Side-chain substitutions in a minibinder against a Halovivax DUF7344 domain-containing protein

Target, the DUF7344 domain-containing protein from Halovivax: MGNGTSVDQVMEALQNGHRRRVLTAIQEDAPLSVADATRSVAGDSDCGEGRAASVRVMLHHAHLPKLEAMDYICWDREDGTISEGPAWNEIAPFVQQGDGIASEPPVDLLGE

Starting binder: NSKFPKNLSEEEAFELLSRLATAFLNEDFDEAEKLVEKIIKNGYLEQVLEIGFAAIERMEDLGRDKEALEREIRKILKRVLKRVN

The two are predicted to dock like this:
Amino acid sequence: MGNGTSVDQVMEALQNGHRRRVLTAIQEDAPLSVADATRSVAGDSDCGEGRAASVRVMLHHAHLPKLEAMDYICWDREDGTISEGPAWNEIAPFVQQGDGIASEPPVDLLGE
Amino acid sequence: NSKFPKNLSEEEAFELLSRLATAFLNEDFDEAEKLVEKIIKNGYLEQVLEIGFAAIERMEDLGRDKEALEREIRKILKRVLKRVN
């Protein structure tokens, strides 16, 4: 397990704004429910009913499994709680530095 | 441009979008196409796109063929948007 690999993995986790918000929420208030994480990502904005729903689905199917596989979080599906994982200390110093991180590369599903 | 006003409760939208994510990841494209059309007709095109992006990322993380998934999602969107527009 090389040091450069750890930094690359940290950067990959932080590329997505939803993952950054989940990690911030864990740093502040773990353990979280998935509902708590959804509120942190979707916000209390006036985006309408569809945003919270899609965020919840994306967390469940993509973002939480990714962070769990990287060992940055623990996700207890029986309790429905999310908490710091075994490698939390590797990413924690960078969580507060998430402002201005470039968005994910675009995938234009409506093009061509 | 919102041809279809939003017409679902949060719980209804969650159920349909969750089924869509599962259909994409299981490569059940007949079910996925039915869901995409239903969701778009209820005003949630943007959310269909978000779920598509998430499913493609998940496919890549699993080491599966994300390019094949992307191609099928594009085909579904082209067919559905032609039918509903």

All structures and binding changes described here are computed predictions, and none has been checked by measurement.

Candidate 1. The starting binder serves as the first template. Leu8Asn replaces a loop leucine that only grazes the target's Glu49. Predicted binding is weaker, and the template is kept. Asn8 makes no steady contact with the target, although the binder's Ser9 now meets target Glu49 and its Ser18 hydrogen-bonds to target His61. These contacts do not explain the loss; the leucine may help organize the binder's own loop.

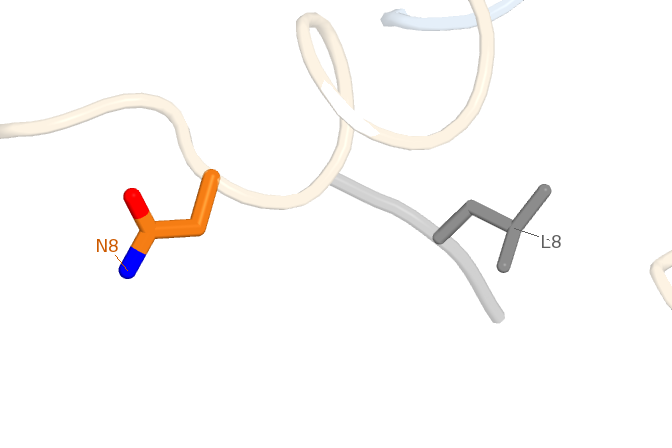
Leu8Asn, with the old binder laid onto the new pose, the old side chain gray and the new one orange; target residues, blue in close-ups, are here too distant to be drawn. In every panel, a dashed line is a polar contact in that particular model; some don't hold up in repeat predictions, and the text doesn't count them.

Candidate 2. Ala13Arg alters a helix 1 position at the edge of the target's Ala53. The candidate is a far poorer predicted binder and is set aside. The arginine only brushes target Glu49, Gly50 and Ala53, the pose shifts, and the binder's Tyr44 and Gln47 both leave target Gly50. A long side chain probably cannot fit here without displacing the binder, even with an opposite charge nearby.

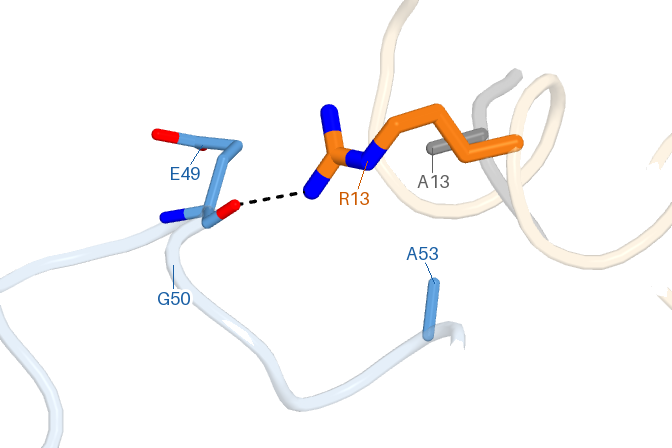
Ala13Arg beside target Glu49, Gly50 and Ala53.

Candidate 3. Arg74Lys exchanges one positive side chain for another in helix 4. The arginine lies against the target's Leu109 and hydrogen-bonds to the backbone of its Asp108 and Gly111. The predicted effect is positive, and this candidate becomes the template. Lysine keeps the Leu109 contact without the hydrogen bonds, while the binder's Glu70 reaches target Val107. Exposed hydrogen bonds compete with water, so they may be worth less than the fit that a slimmer side chain allows.

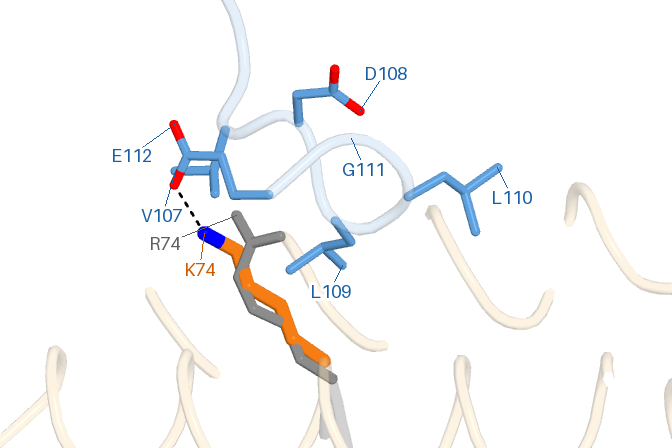
Arg74Lys with the target stretch from Val107 to Glu112.

Candidate 4. Tyr44His changes a loop residue whose ring rests on the target's Glu49 and Gly50. The substitution is expected to hurt, so tyrosine stays. Histidine keeps only a faint contact with Glu49. Elsewhere, binder Lys6 leaves that glutamate and binder Phe14 leaves target Ala53, though new contacts form with target Val57 and His61. The larger ring probably covers this loop better, since glycine leaves the backbone open to a flat side chain.

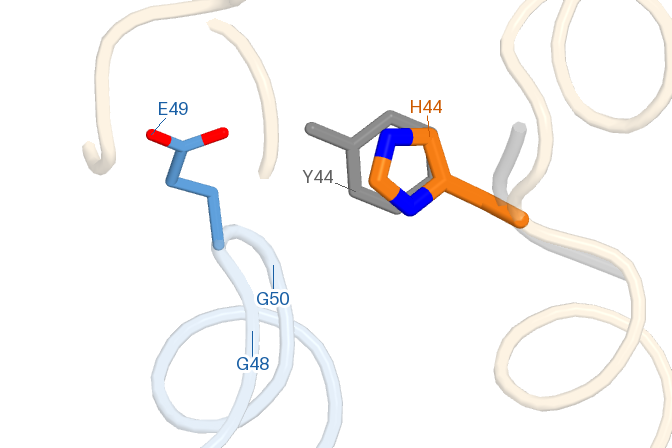
Tyr44His next to target Gly48, Glu49 and Gly50.

Candidate 5. Leu25Tyr puts an aromatic ring in helix 1, where leucine lightly touches the target's His61. The result is a poorer predicted binder, and it is not carried forward. Tyr25 finds no stable partner on the target. Binder Ser18 gains a hydrogen bond to target His61, while binder Phe14 loses target Ala53. The ring may fit the binder's own surface less well than leucine, but the contacts give no clear cause.

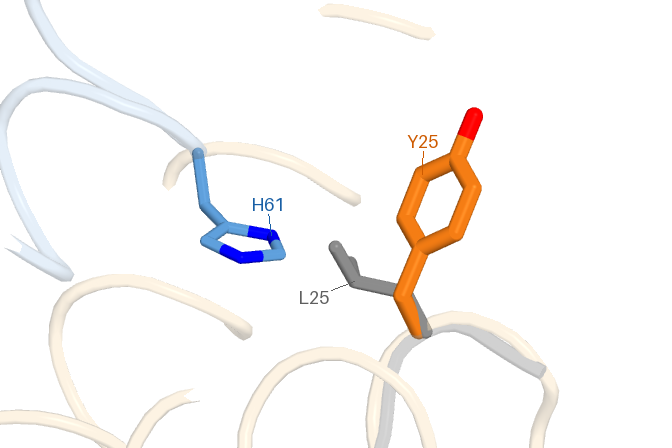
Leu25Tyr near target His61.

Candidate 6. Ala54Leu enlarges a helix 3 residue that sits against the target's Met58. Predicted binding is much weaker, and alanine is retained. Leucine reaches target Ala62 as well as Met58, but binder Ile51 parts from target Ser54, and binder Glu57 loses its salt bridge to target Lys66. The added bulk probably wedges the helices apart, so a local gain in contact comes at the expense of the wider fit.

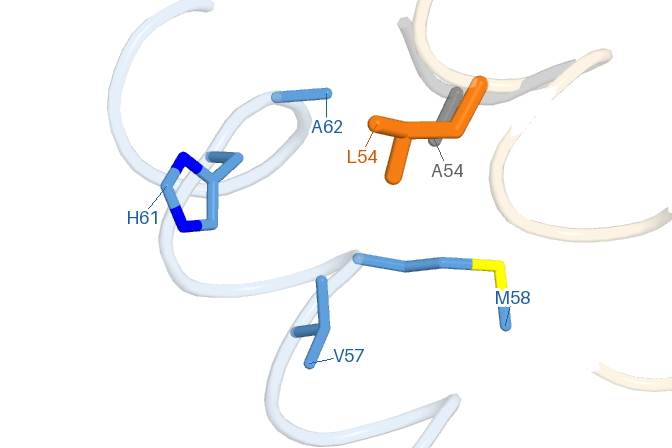
Ala54Leu among target Val57, Met58, His61 and Ala62.

Candidate 7. Asp61Asn removes a charge from helix 3 with little change of shape. The aspartate forms a salt bridge with the target's Lys66, but also lies near its like-charged Glu12. The predicted effect is strongly negative, and the template stands. Asparagine still touches Lys66 and hydrogen-bonds to it, while binder Arg58 loses target Ala62. The attraction to Lys66 appears to outweigh any repulsion from Glu12, and a neutral hydrogen bond seems a poor replacement.

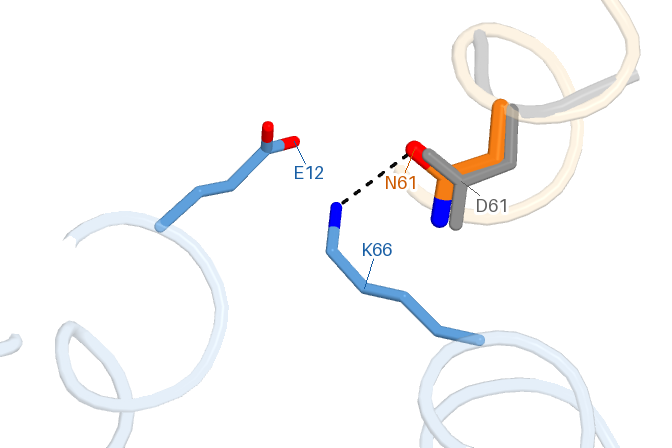
Asp61Asn with target Glu12 and Lys66.

Candidate 8. Gln47Asn shortens a helix 3 amide that contacts the target's Gly50 and Ser54. Predicted binding is about the same, so glutamine remains. Asparagine hydrogen-bonds to Ser54 and to the backbone of Gly50. Packing is exchanged for polar bonds, apparently at about equal value.

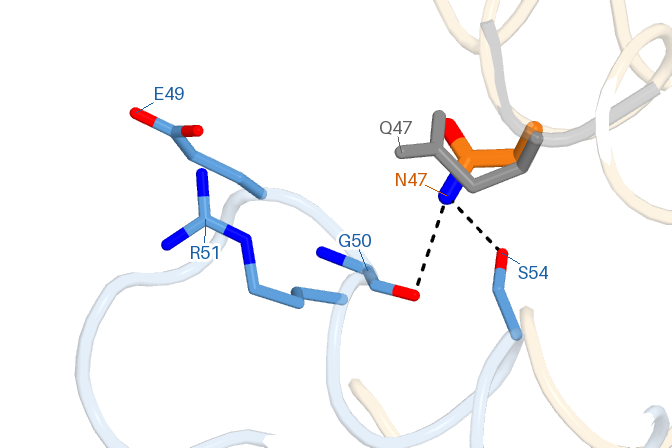
Gln47Asn beside target Glu49, Gly50, Arg51 and Ser54.

Candidate 9. Gln47Asp places a negative charge at the same position, where glutamine meets target Gly50 and Ser54. The predicted effect is neutral, and the template is unchanged. Aspartate touches Ser54 and hydrogen-bonds to it. Binder Ser18 gains a bond to target His61, while binder Lys6, Phe14 and Tyr44 lose contacts with the target. Position 47 seems to tolerate polar side chains of differing length and charge.

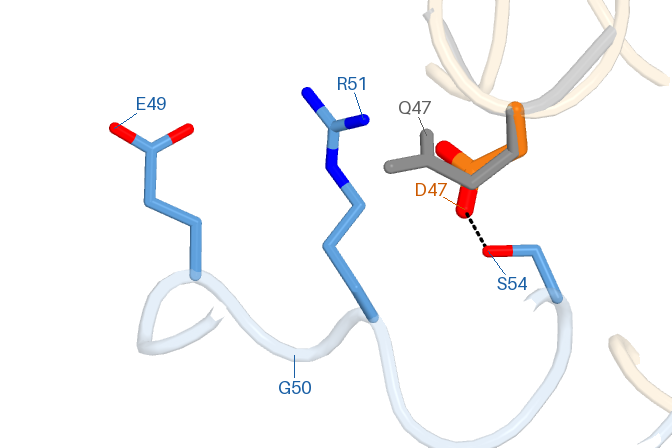
Gln47Asp beside target Glu49, Gly50, Arg51 and Ser54.

Candidate 10. Leu25Arg brings a long, charged side chain to the helix 1 position that skims target His61. This is expected to hurt greatly and is not adopted. Arginine holds no steady target contact, the binder shifts, and its Phe53 comes away from target Leu109. Together with the tyrosine result, this suggests that leucine supports the binder's shape or seating in a way that larger, more polar residues do not.

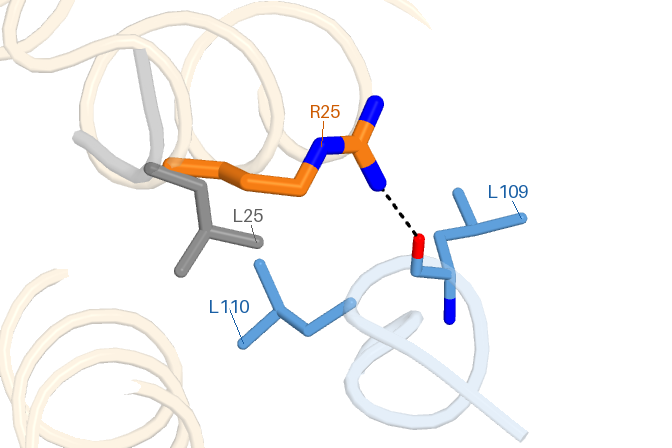
Leu25Arg, with the old binder laid onto the new pose and target Leu109 and Leu110 drawn.

Candidate 11. Phe14Leu trims a helix 1 residue that spans the target's Ala53, Arg56 and Val57. The candidate is a better predicted binder and becomes the template, with Lys74 retained. Leucine keeps Ala53 and Arg56 but gives up Val57, and binder Phe53 gains contact with target Pro105. A smaller hydrophobic residue may let the binder settle more comfortably against the target helix.

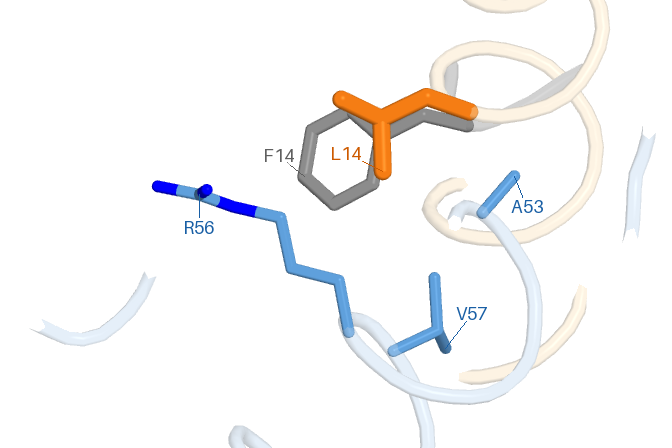
Phe14Leu with target Ala53, Arg56 and Val57.

Candidate 12. Glu57Leu replaces a helix 3 glutamate that forms salt bridges with the target's Arg19 and Lys66. Predicted binding hardly changes, and glutamate is kept. Leucine only grazes target His63. Binder Phe53 moves from target Pro105 and Leu109 to Pro106, and binder Arg58 leaves target Ala62. Unlike the bridge from binder Asp61, these charge pairs seem to add little, perhaps because their attraction only just repays the cost of shedding water.

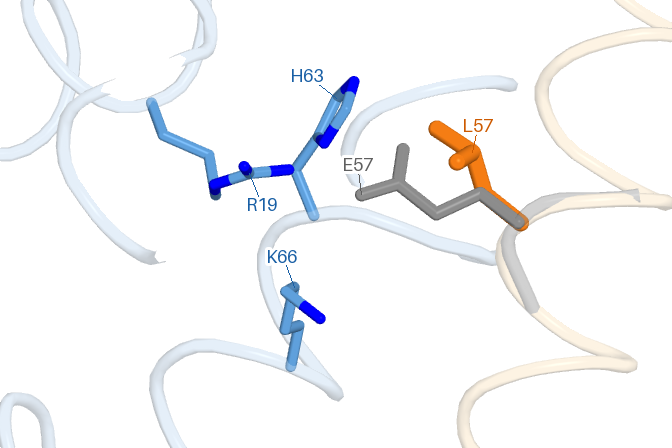
Glu57Leu with target Arg19, His63 and Lys66.

Candidate 13. Leu17Ile moves the branch point of a helix 1 side chain that rests on the target's Ala53 and Ser54. The predicted effect is negative, so leucine stays. Isoleucine keeps those contacts and adds target Val57, while binder Phe53 loses target Pro105. Branching next to the backbone is less favorable in a helix and restricts how a side chain can turn, which may outweigh the extra contact.

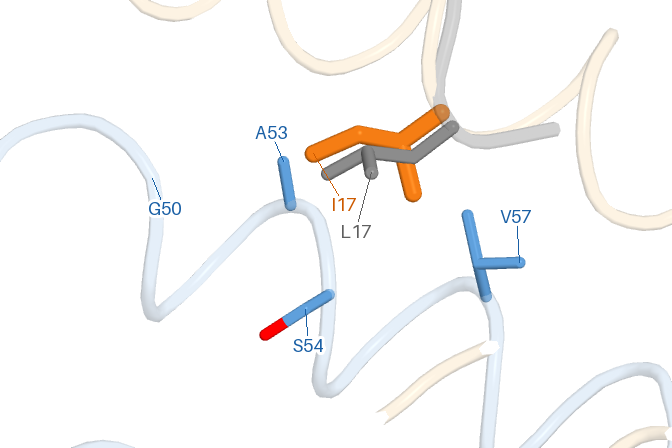
Leu17Ile among target Gly50, Ala53, Ser54 and Val57.

Candidate 14. Ile51Tyr introduces a large ring in helix 3, where isoleucine nestles against the target's Ser54 and Val57. Predicted binding is far weaker, and the candidate is dropped. The binder adopts a different pose, with Tyr51 against target Pro105, Pro106 and Leu109. The original site probably lacks room for tyrosine, so the new contacts reflect a displaced binder.

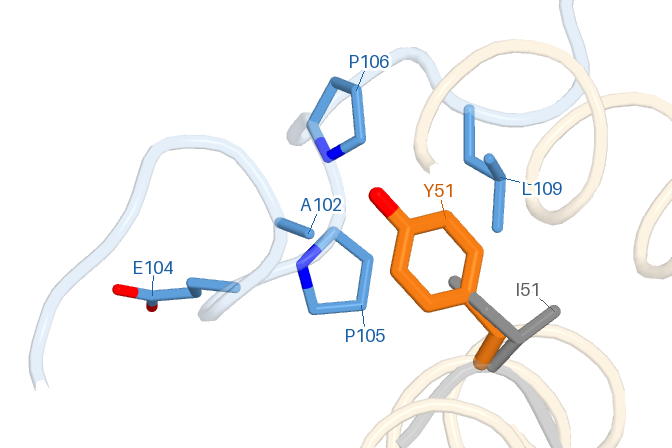
Ile51Tyr, with the old binder laid onto the new pose, near target Ala102, Glu104, Pro105, Pro106 and Leu109.

Candidate 15. Leu17Phe sets an aromatic ring at the helix 1 position facing target Ala53 and Ser54. It is neither a better nor a poorer predicted binder, and the template keeps leucine. Phenylalanine holds those contacts and extends to target Gly50. However, binder Gln47 loses that glycine, and binder Ile51 loses target Ser54 and Val57. The ring seems to gain about as much as it takes from its neighbors.

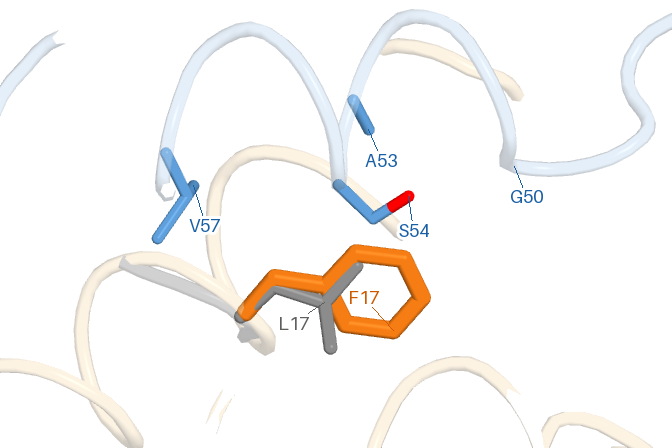
Leu17Phe among target Gly50, Ala53, Ser54 and Val57.

Candidate 16. Ile56Leu alters a helix 3 residue in marginal contact with the target's Val107 and Leu109. No appreciable change in binding is predicted, and isoleucine remains. Leucine only skims Leu109, while binder Phe53 and Arg58 lose target Pro105 and Ala62, respectively. The position is probably too peripheral for this difference in shape to matter.

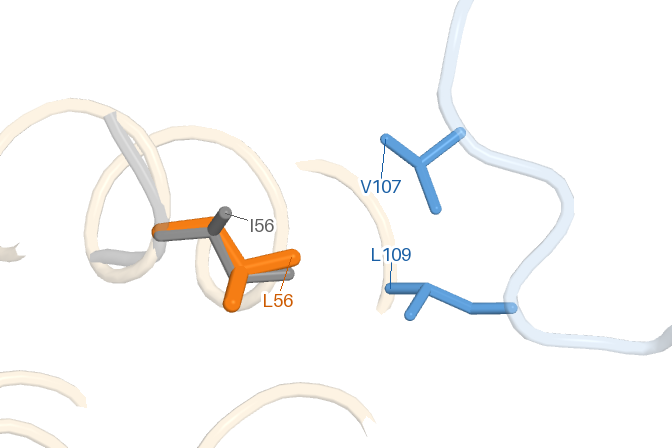
Ile56Leu near target Val107 and Leu109.

Candidate 17. Phe53Asn puts a small amide in helix 3, in place of a ring that lies across the target's Pro105, Val107 and Leu109. The substitution is expected to help, and it joins Leu14 and Lys74 in the template. Asparagine fits against target Pro106 and Val107 and hydrogen-bonds to the Val107 backbone. Farther away, binder Glu10 gains hydrogen bonds to the backbone of target Gly48 and Ala52, as does binder Tyr44 to that of Gly48. Even a loop rich in hydrophobic residues exposes polar backbone groups, which the amide may satisfy while letting the whole binder seat better.

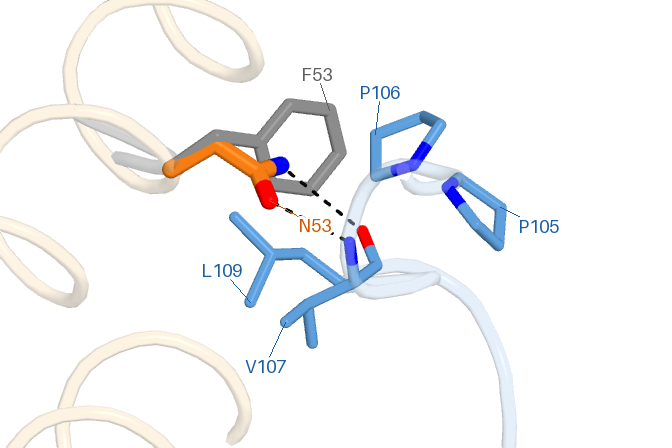
Phe53Asn with target Pro105, Pro106, Val107 and Leu109.

Candidate 18. Lys74Gln neutralizes the helix 4 residue that leans on the target's Leu109. Predicted binding stays level, so lysine is kept. Glutamine maintains that contact and also reaches target Glu112. Positive charge thus seems unnecessary here, and what lysine and glutamine share is a flexible chain with a smaller end than arginine's.

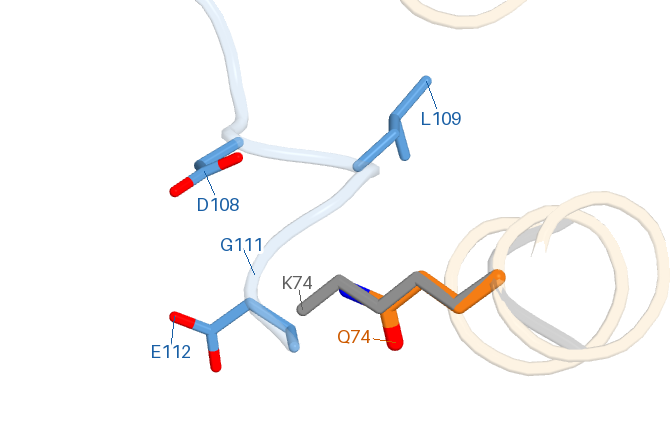
Lys74Gln with target Asp108, Leu109, Gly111 and Glu112.

Candidate 19. Thr22Ser removes a methyl group from a helix 1 residue that just reaches the target's His61. The predicted effect is negligible, and threonine stays. Serine makes the same glancing contact, which suggests that the methyl contributes little to the interface.

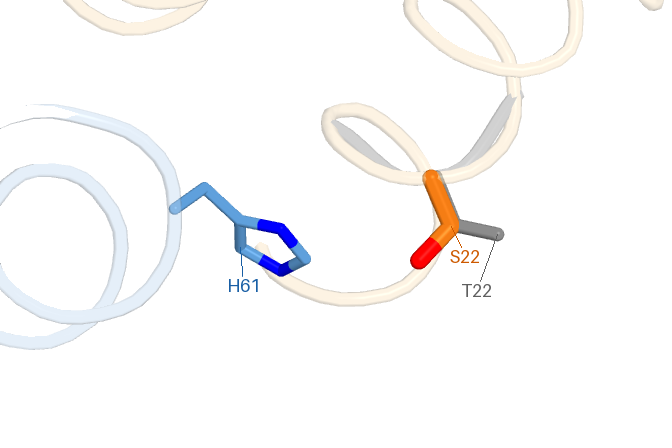
Thr22Ser near target His61.

The best design overall is candidate 17, which carries Phe14Leu + Phe53Asn + Arg74Lys. It is a far better predicted binder than the starting design, and its interface is modelled with confidence.

Final binder: NSKFPKNLSEEEALELLSRLATAFLNEDFDEAEKLVEKIIKNGYLEQVLEIGNAAIERMEDLGRDKEALEREIKKILKRVLKRVN

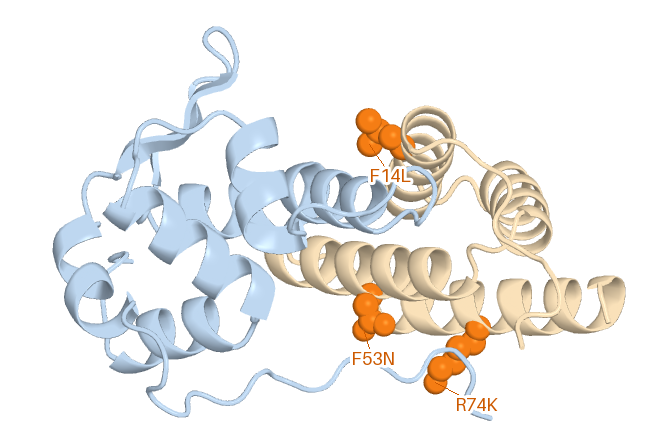
The whole final complex, with the target pale blue, the binder pale orange and the side chains of Phe14Leu + Phe53Asn + Arg74Lys as orange spheres.

Against this target, the predictions favor compact hydrophobic residues along the helical face from Ala53 to Ala62. On the binder, these are leucine at 14 and 17, isoleucine at 51 and alanine at 54, with phenylalanine tolerated at 17. The target's loops appear to suit side chains that can both cover them and bond to their backbone: binder Tyr44, supported by Glu10, around target Gly48 to Gly50, and binder Asn53 at target Val107. A negative charge is favored at binder position 61, opposite target Lys66, and lysine or glutamine at 74, beside target Leu109. Binder positions 22, 47, 56 and 57 tolerate the substitutions tried.

The predictions argue against added bulk at binder positions 13, 51 and 54, tyrosine or arginine at 25, and loss of the charge at 61. They also disfavor isoleucine at 17, histidine at 44 and asparagine at 8. Overall, they favor side chains that let the whole interface settle over larger ones that gain a contact by displacing their neighbors.